Biochemist: The target is an ester cyclase from Oxalobacteraceae: MRAIDNVARNKAVVRKLYEECFNQANLALLDELIAPDFVGSKGEQGPREFAATVVSVQTGFPGVQFRIEDLFGEGDRIAVRWTFTAAHGGPFAGVPPSNVQVTQQGNVIYQLRDGQIIRAWLQLDRLGVLQQIGVMPPSFAAPRPVAVAA

The starting minibinder is: SRRLALSGFSPEELMEAFLTELAALEKRAKELAKELKDADDDDERDEVELELEEFIEEGFDFYEEYFVVFIDDEKLAKEFNERSYEVYDILFS

Structural biologist: All structures and binding effects here are inferred by computation, not observed.

Biochemist: The first step pairs L52I with A77L. Binder L52, in helix 2, rests on target M136 and F140, while A77, in helix 3, has no steady partner. What happens?

Structural biologist: The result is a much poorer predicted binder. I52 keeps only F140, L77 grazes target P91, and binder F60 and Y63 lose target F92. Helix 3 gains contacts, so the binder may sit differently, but neither mutation can be blamed alone.

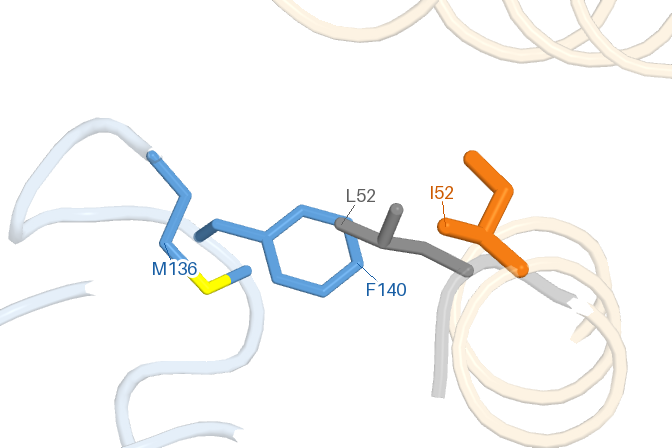
L52I beside target M136 and F140, with the old side chain gray, the new one orange and target residues blue. Only one of the repeated predictions is pictured each time, with dashes for its possible hydrogen bonds; the text counts only contacts that most of the models share.

Biochemist: Back on the starting design, what about L6R in the N-terminal loop and L25K in helix 1? Neither leucine has a steady target contact.

Structural biologist: The pair is computed to be unfavorable. R6 forms a salt bridge with target E49, and K25 finds no partner. Meanwhile binder E64 loses its bridge to target R126 and some hydrophobic packing goes, perhaps outweighing the gain.

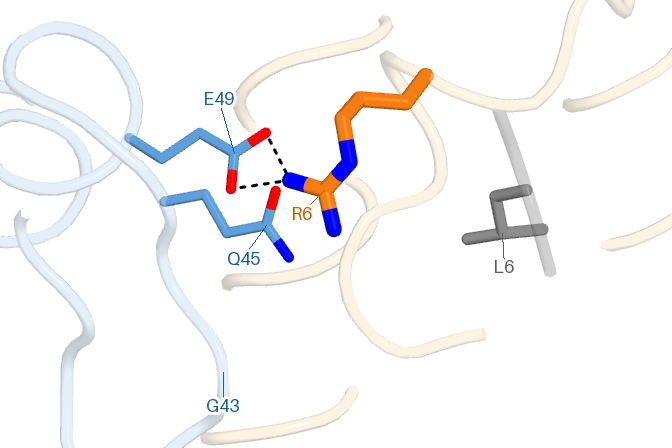
L6R near target G43, Q45 and E49, with the old binder laid onto the new pose.

Biochemist: Next come R3N and F60L. Loop residue R3 has no steady partner, and F60, in helix 2, lies against target F92, A93, R126 and L130.

Structural biologist: This is a better predicted binder and becomes the incumbent. N3 hydrogen-bonds to target E49, while L60 keeps R126 and L130. The smaller side chain may let helix 2 settle, since binder E53 now reaches target F140, though either mutation could be responsible.

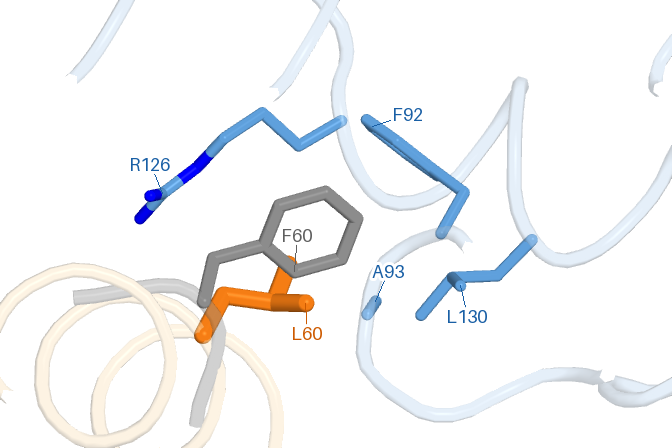
F60L among target F92, A93, R126 and L130.

Biochemist: Then L4F, L60N, Y63Q and F92A? Binder L4 has no steady contact, L60 touches target R126 and L130, Y63 sits on target A93 and G94, and binder F92 covers target V135, M136, P137 and F140.

Structural biologist: They are predicted to destabilize the complex severely, and no reliable binding arrangement emerges. Stripping three large hydrophobic side chains probably removes too much of the interface at once.

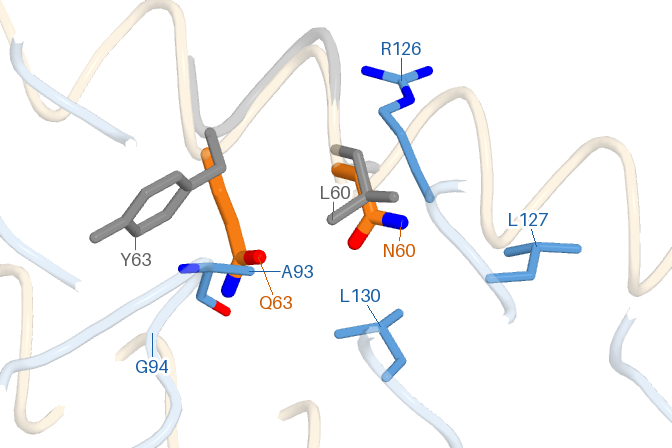
Y63Q and L60N near target A93, G94, R126 and L130, with the variant laid onto the earlier design's pose.

Biochemist: How about Y63E with F67W, both in helix 2? Y63 also hydrogen-bonds to the backbone of target G94, and F67 meets target V55, S56 and T59.

Structural biologist: That is computed to be strongly unfavorable. E63 merely brushes A93, and W67 loses T59. A carboxylate probably substitutes badly for a ring against this uncharged loop, although the bulkier tryptophan may contribute.

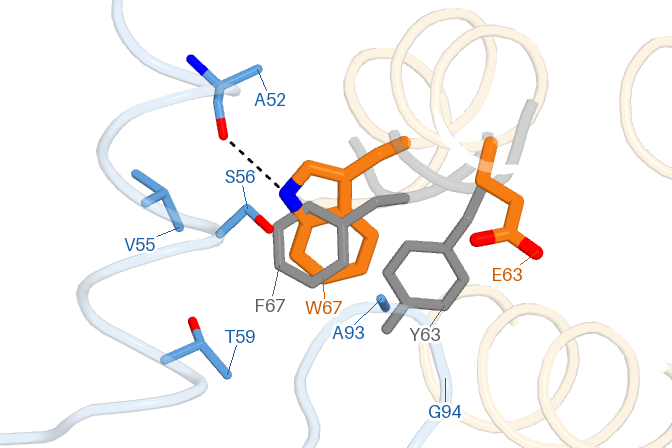
F67W and Y63E with target V55, S56, T59, A93 and G94.

Biochemist: Now R2F, L52I, I56V and I71M. Loop residue R2 has no steady partner. Along helix 2, L52 touches target F140, I56 touches target L127 and M136, and I71 skims target T59.

Structural biologist: Together they are predicted to stabilize the complex, so all four carry forward. F2 lies on target G43, E44 and E49, I52 keeps F140, V56 keeps L127, and M71 reaches target A52 and V55. Binder E49 also gains a salt bridge to target R144. Flexible methionine may fit that helical surface better, but credit is shared. L52I has now appeared in both a loss and a gain.

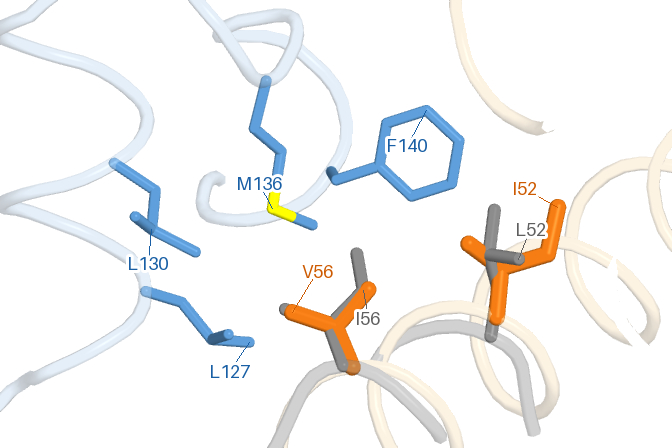
I56V and L52I near target L127, L130, M136 and F140.

Biochemist: What of I52R, E53M, E57G and L60F? I52 touches target F140, E53 touches target L127 and F140, E57 forms a salt bridge and backbone hydrogen bond with target R126, and L60 meets R126 and L130.

Structural biologist: Predicted binding is far poorer. R52 loses contact, M53 shifts to target M136, G57 hardly reaches R126, and F60 trades L130 for target F92 and A93. Binder E64 loses R126 too. Weaker charge pairing is a likely cause, and glycine may also loosen the helix.

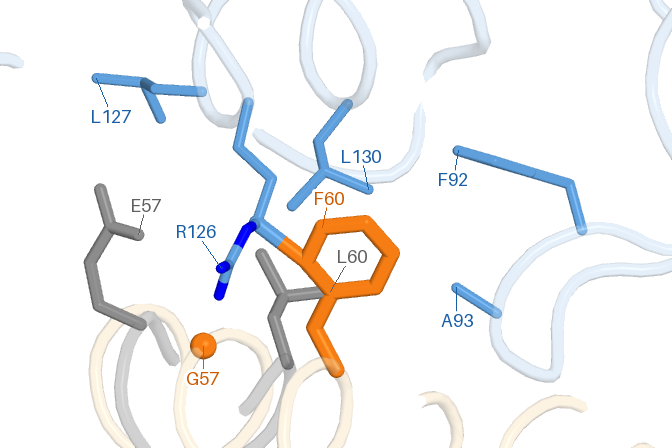
L60F and E57G beside target F92, A93, R126, L127 and L130.

Biochemist: And L60F with E64D? L60 again starts against target R126 and L130, while E64 bridges to target K42 and R126.

Structural biologist: The variant is a poorer predicted binder. D64 keeps both bridges and F60 touches more residues, but binder E57 and Y88 lose hydrogen bonds to the target. The larger ring or the shorter acid may shift the fit.

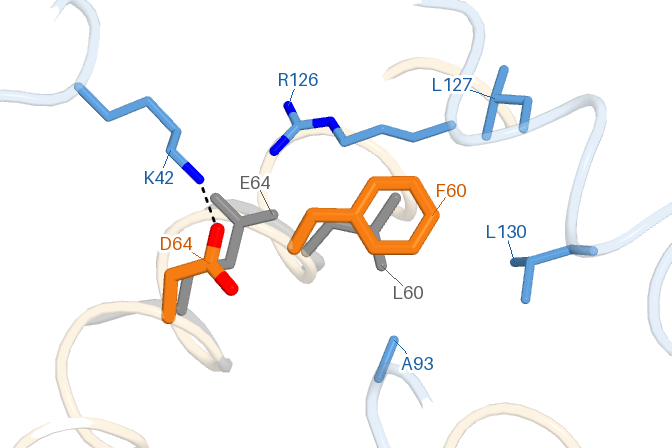
L60F and E64D with target K42, A93, R126, L127 and L130.

Biochemist: The next step is F2E, D46E, E53A and E74P. F2 covers target G43, E44 and E49, D46 bridges to target R144, E53 touches target L127 and F140, and E74 has no steady partner.

Structural biologist: Predicted binding is essentially unchanged, and the incumbent stays. E2, E46 and P74 make no steady contacts, A53 makes only glancing ones, and binder E49 loses R144. The F2 packing and R144 bridges therefore look dispensable.

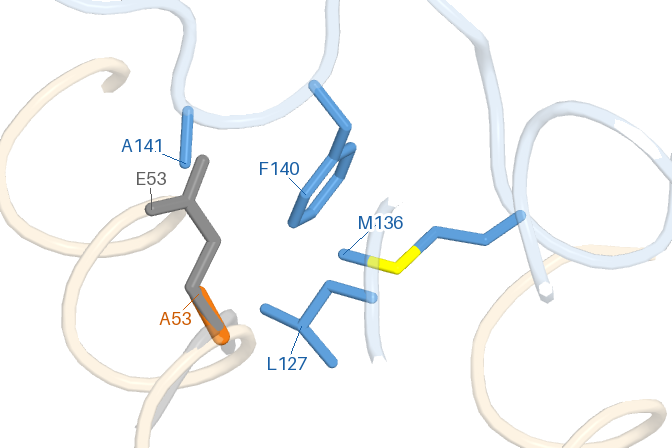
E53A near target L127, M136, F140 and A141.

Biochemist: Consider E49Q, E53A, E57A and D72N. These binder acids engage the target's R144 and F140, L127 and F140, R126 and L127, and R48, respectively.

Structural biologist: Removing them is computed to be highly unfavorable. Q49 keeps F140 and A57 keeps L127, but the bridges to R144, R126 and R48 disappear, including that of binder E64 to R126. Since E53A and losing R144 were just tolerated, R126 and R48 seem the likelier costs.

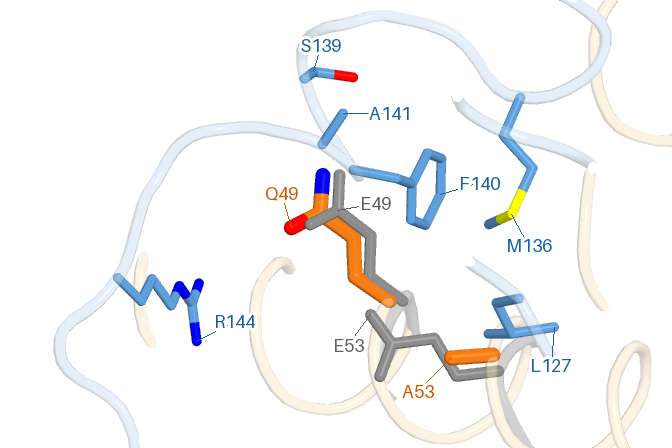
E53A and E49Q near target L127, M136, F140 and R144.

Biochemist: What about two histidines, F2H and L60H? F2 rests on target G43, E44 and E49, and L60 on target R126 and L130.

Structural biologist: They give a much poorer predicted binder. H2 only grazes target E49, H60 leaves L130 for target F92 and A93, and binder E64 loses R126. As position 2 tolerated glutamate, I suspect the polar ring at 60.

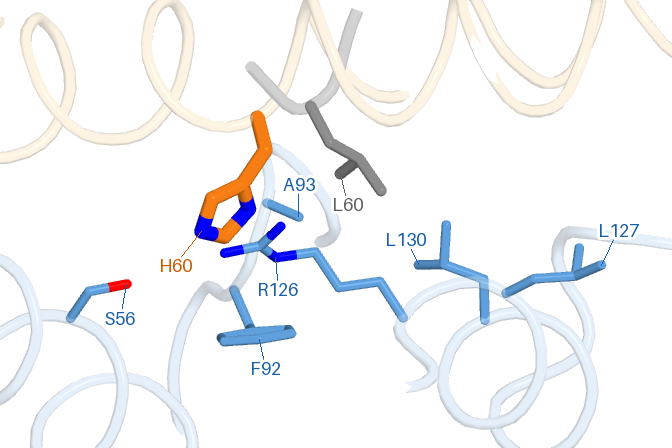
L60H among target F92, A93, R126 and L130.

Biochemist: Then E49I, E57Y, E64L and F67M? The binder glutamates pair with target R144, R126, and K42 plus R126, respectively. F67 covers target A52, V55 and S56.

Structural biologist: The set is predicted to destabilize the complex greatly. I49 retains F140 and Y57 lies on R126 and L127, but L64 makes only light contacts and M67 loses A52. Packing apparently cannot replace the lost salt bridges here.

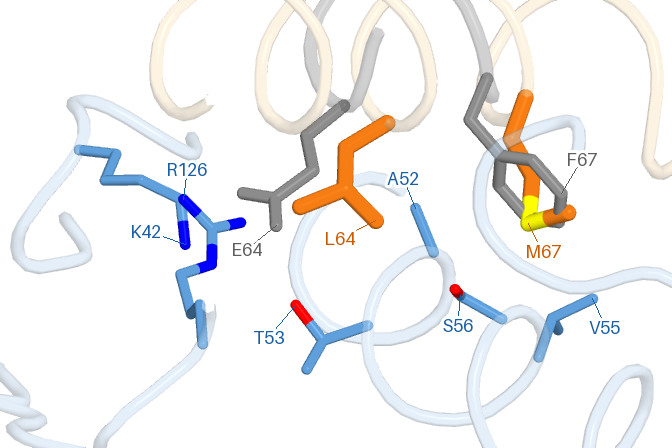
F67M and E64L with target K42, A52, V55, S56 and R126.

Biochemist: Next are D72W and Y85T. D72, in the loop after helix 2, bridges to target R48. Y85, in helix 3, spans target G94, V95 and P96.

Structural biologist: This is computed to be very unfavorable. W72 touches R48 without pairing its charge, binder V68 loses R48, and T85 scarcely reaches G94. Threonine seems too short to cover that loop, though either mutation could dominate.

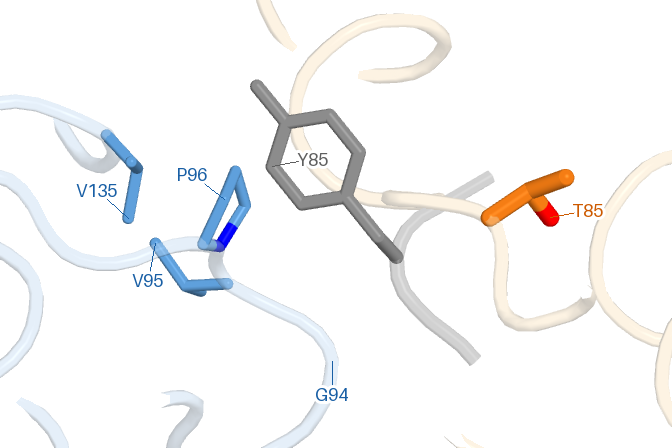
Y85T near target G94, V95, P96 and V135.

Biochemist: And L60Y with D72Y, replacing the leucine on target R126 and L130 and the acid paired with target R48?

Structural biologist: Predicted binding is far poorer. Y72 leans on R48 without a salt bridge. Y60 swaps L130 for target F92 and A93, and binder E64 loses R126. As with histidine, a ring at 60 may disturb the neighboring acids.

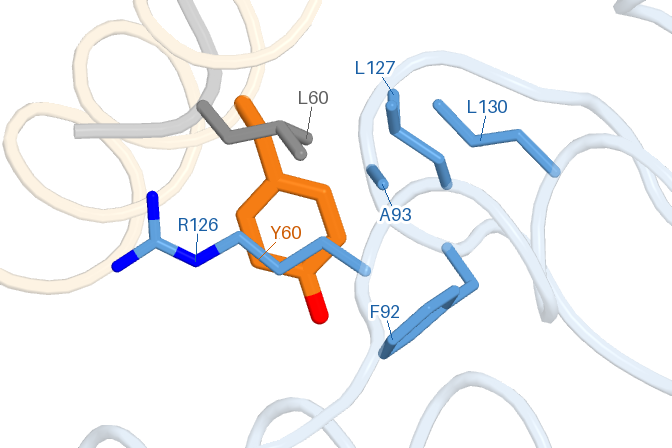
L60Y among target F92, A93, R126 and L130.

Biochemist: How do L4P, D46E, E53V and G59H fare? L4 and G59 have no steady partners, D46 pairs with target R144, and E53 touches target L127 and F140.

Structural biologist: They are computed to be roughly neutral, so the incumbent stays. V53 keeps both contacts, while P4, E46 and H59 have none that persist. Position 53 apparently needs no charge.

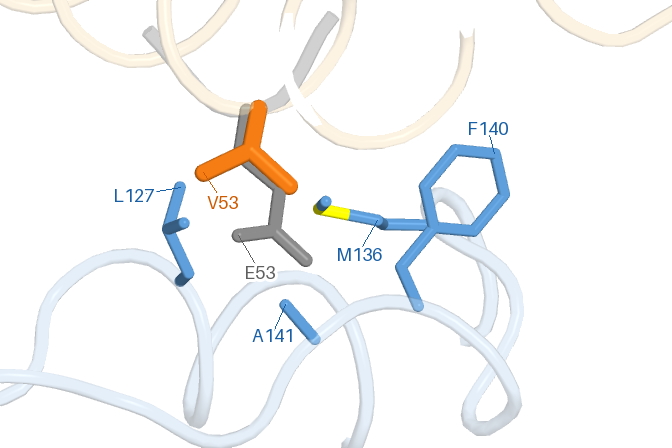
E53V beside target L127, M136, F140 and A141.

Biochemist: Now N3R, I52K, E53A and N81D. N3 brushes target Q45 and E49, I52 touches target F140, E53 touches target L127 and F140, and N81 sits on target G94.

Structural biologist: These are predicted to destabilize the complex substantially. R3 skims Q45, A53 keeps F140, and D81 moves to target P91. K52 loses F140, as R52 did, suggesting that a positive side chain suits this hydrophobic spot badly, although it is never changed alone.

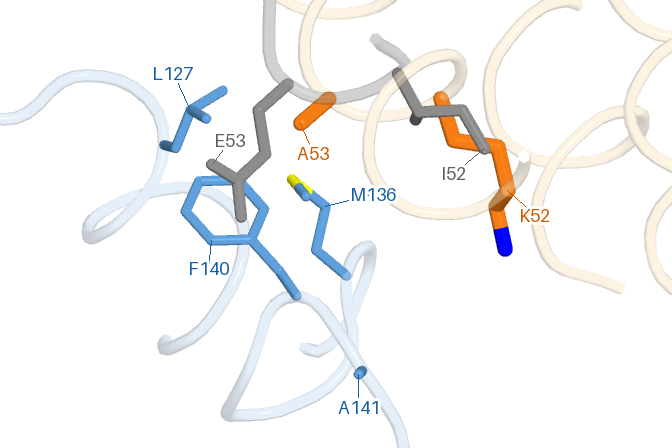
E53A and I52K near target L127, M136, F140 and A141.

Biochemist: What about E53Y and Y88M? E53 meets target L127 and F140. Y88, in helix 3, packs against target V95, L130 and V135 and hydrogen-bonds to the backbone of target A93.

Structural biologist: That makes a poorer predicted binder. Y53 keeps only L127, and M88 only V135. Methionine probably fills this hydrophobic patch less well, and tyrosine may be too bulky at 53.

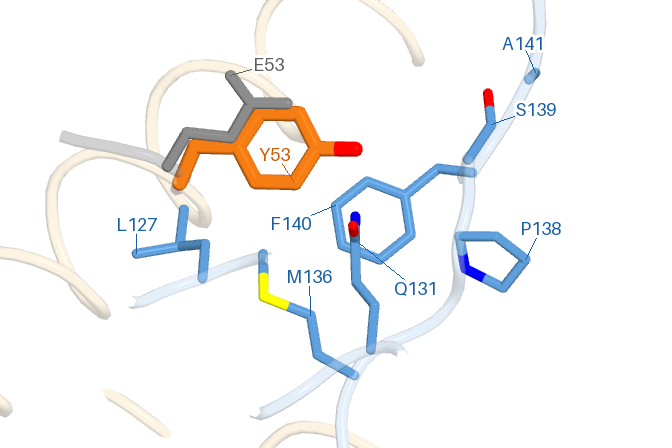
E53Y near target L127, M136, P138 and F140.

Biochemist: Which design comes out best?

Structural biologist: The incumbent carrying R2F, R3N, L52I, I56V, F60L and I71M. It is a better predicted binder than the start, with a confidently modelled interface: SFNLALSGFSPEELMEAFLTELAALEKRAKELAKELKDADDDDERDEVELEIEEFVEEGLDFYEEYFVVFMDDEKLAKEFNERSYEVYDILFS

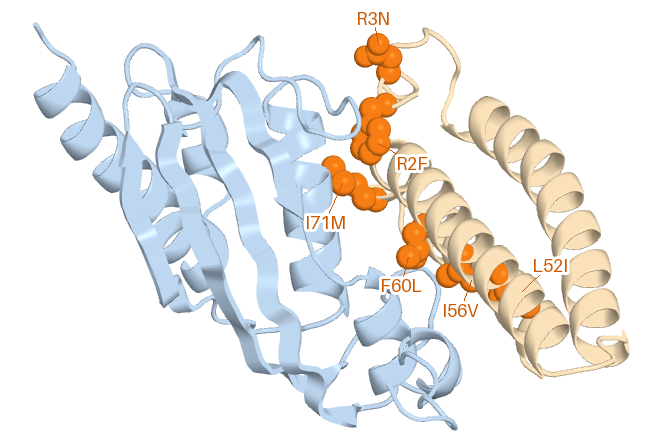
The final complex, with the target pale blue, the binder pale orange and side chains that differ from the start as orange spheres.

Biochemist: So what does this target want from a binder?

Structural biologist: The predictions favor acids at binder 57, 61 and 64 around target R126, and at 72 facing target R48. They favor aliphatic side chains at 52, 56 and 60 against target F140, L127 and L130, with F67 and M71 over target A52 and V55. Binder Y63, Y85 and Y88 cover the target's A93–P96 loop, and binder F92 covers target M136, P137 and F140. Position 2, the R144 bridges and small replacements at 53 look more forgiving. Because the mutations come in groups, single assignments remain inferences, but the predictions argue against rings or polar residues at 60, positive charge at 52, shrinking the interface aromatics, and removing the acids that face R126 and R48.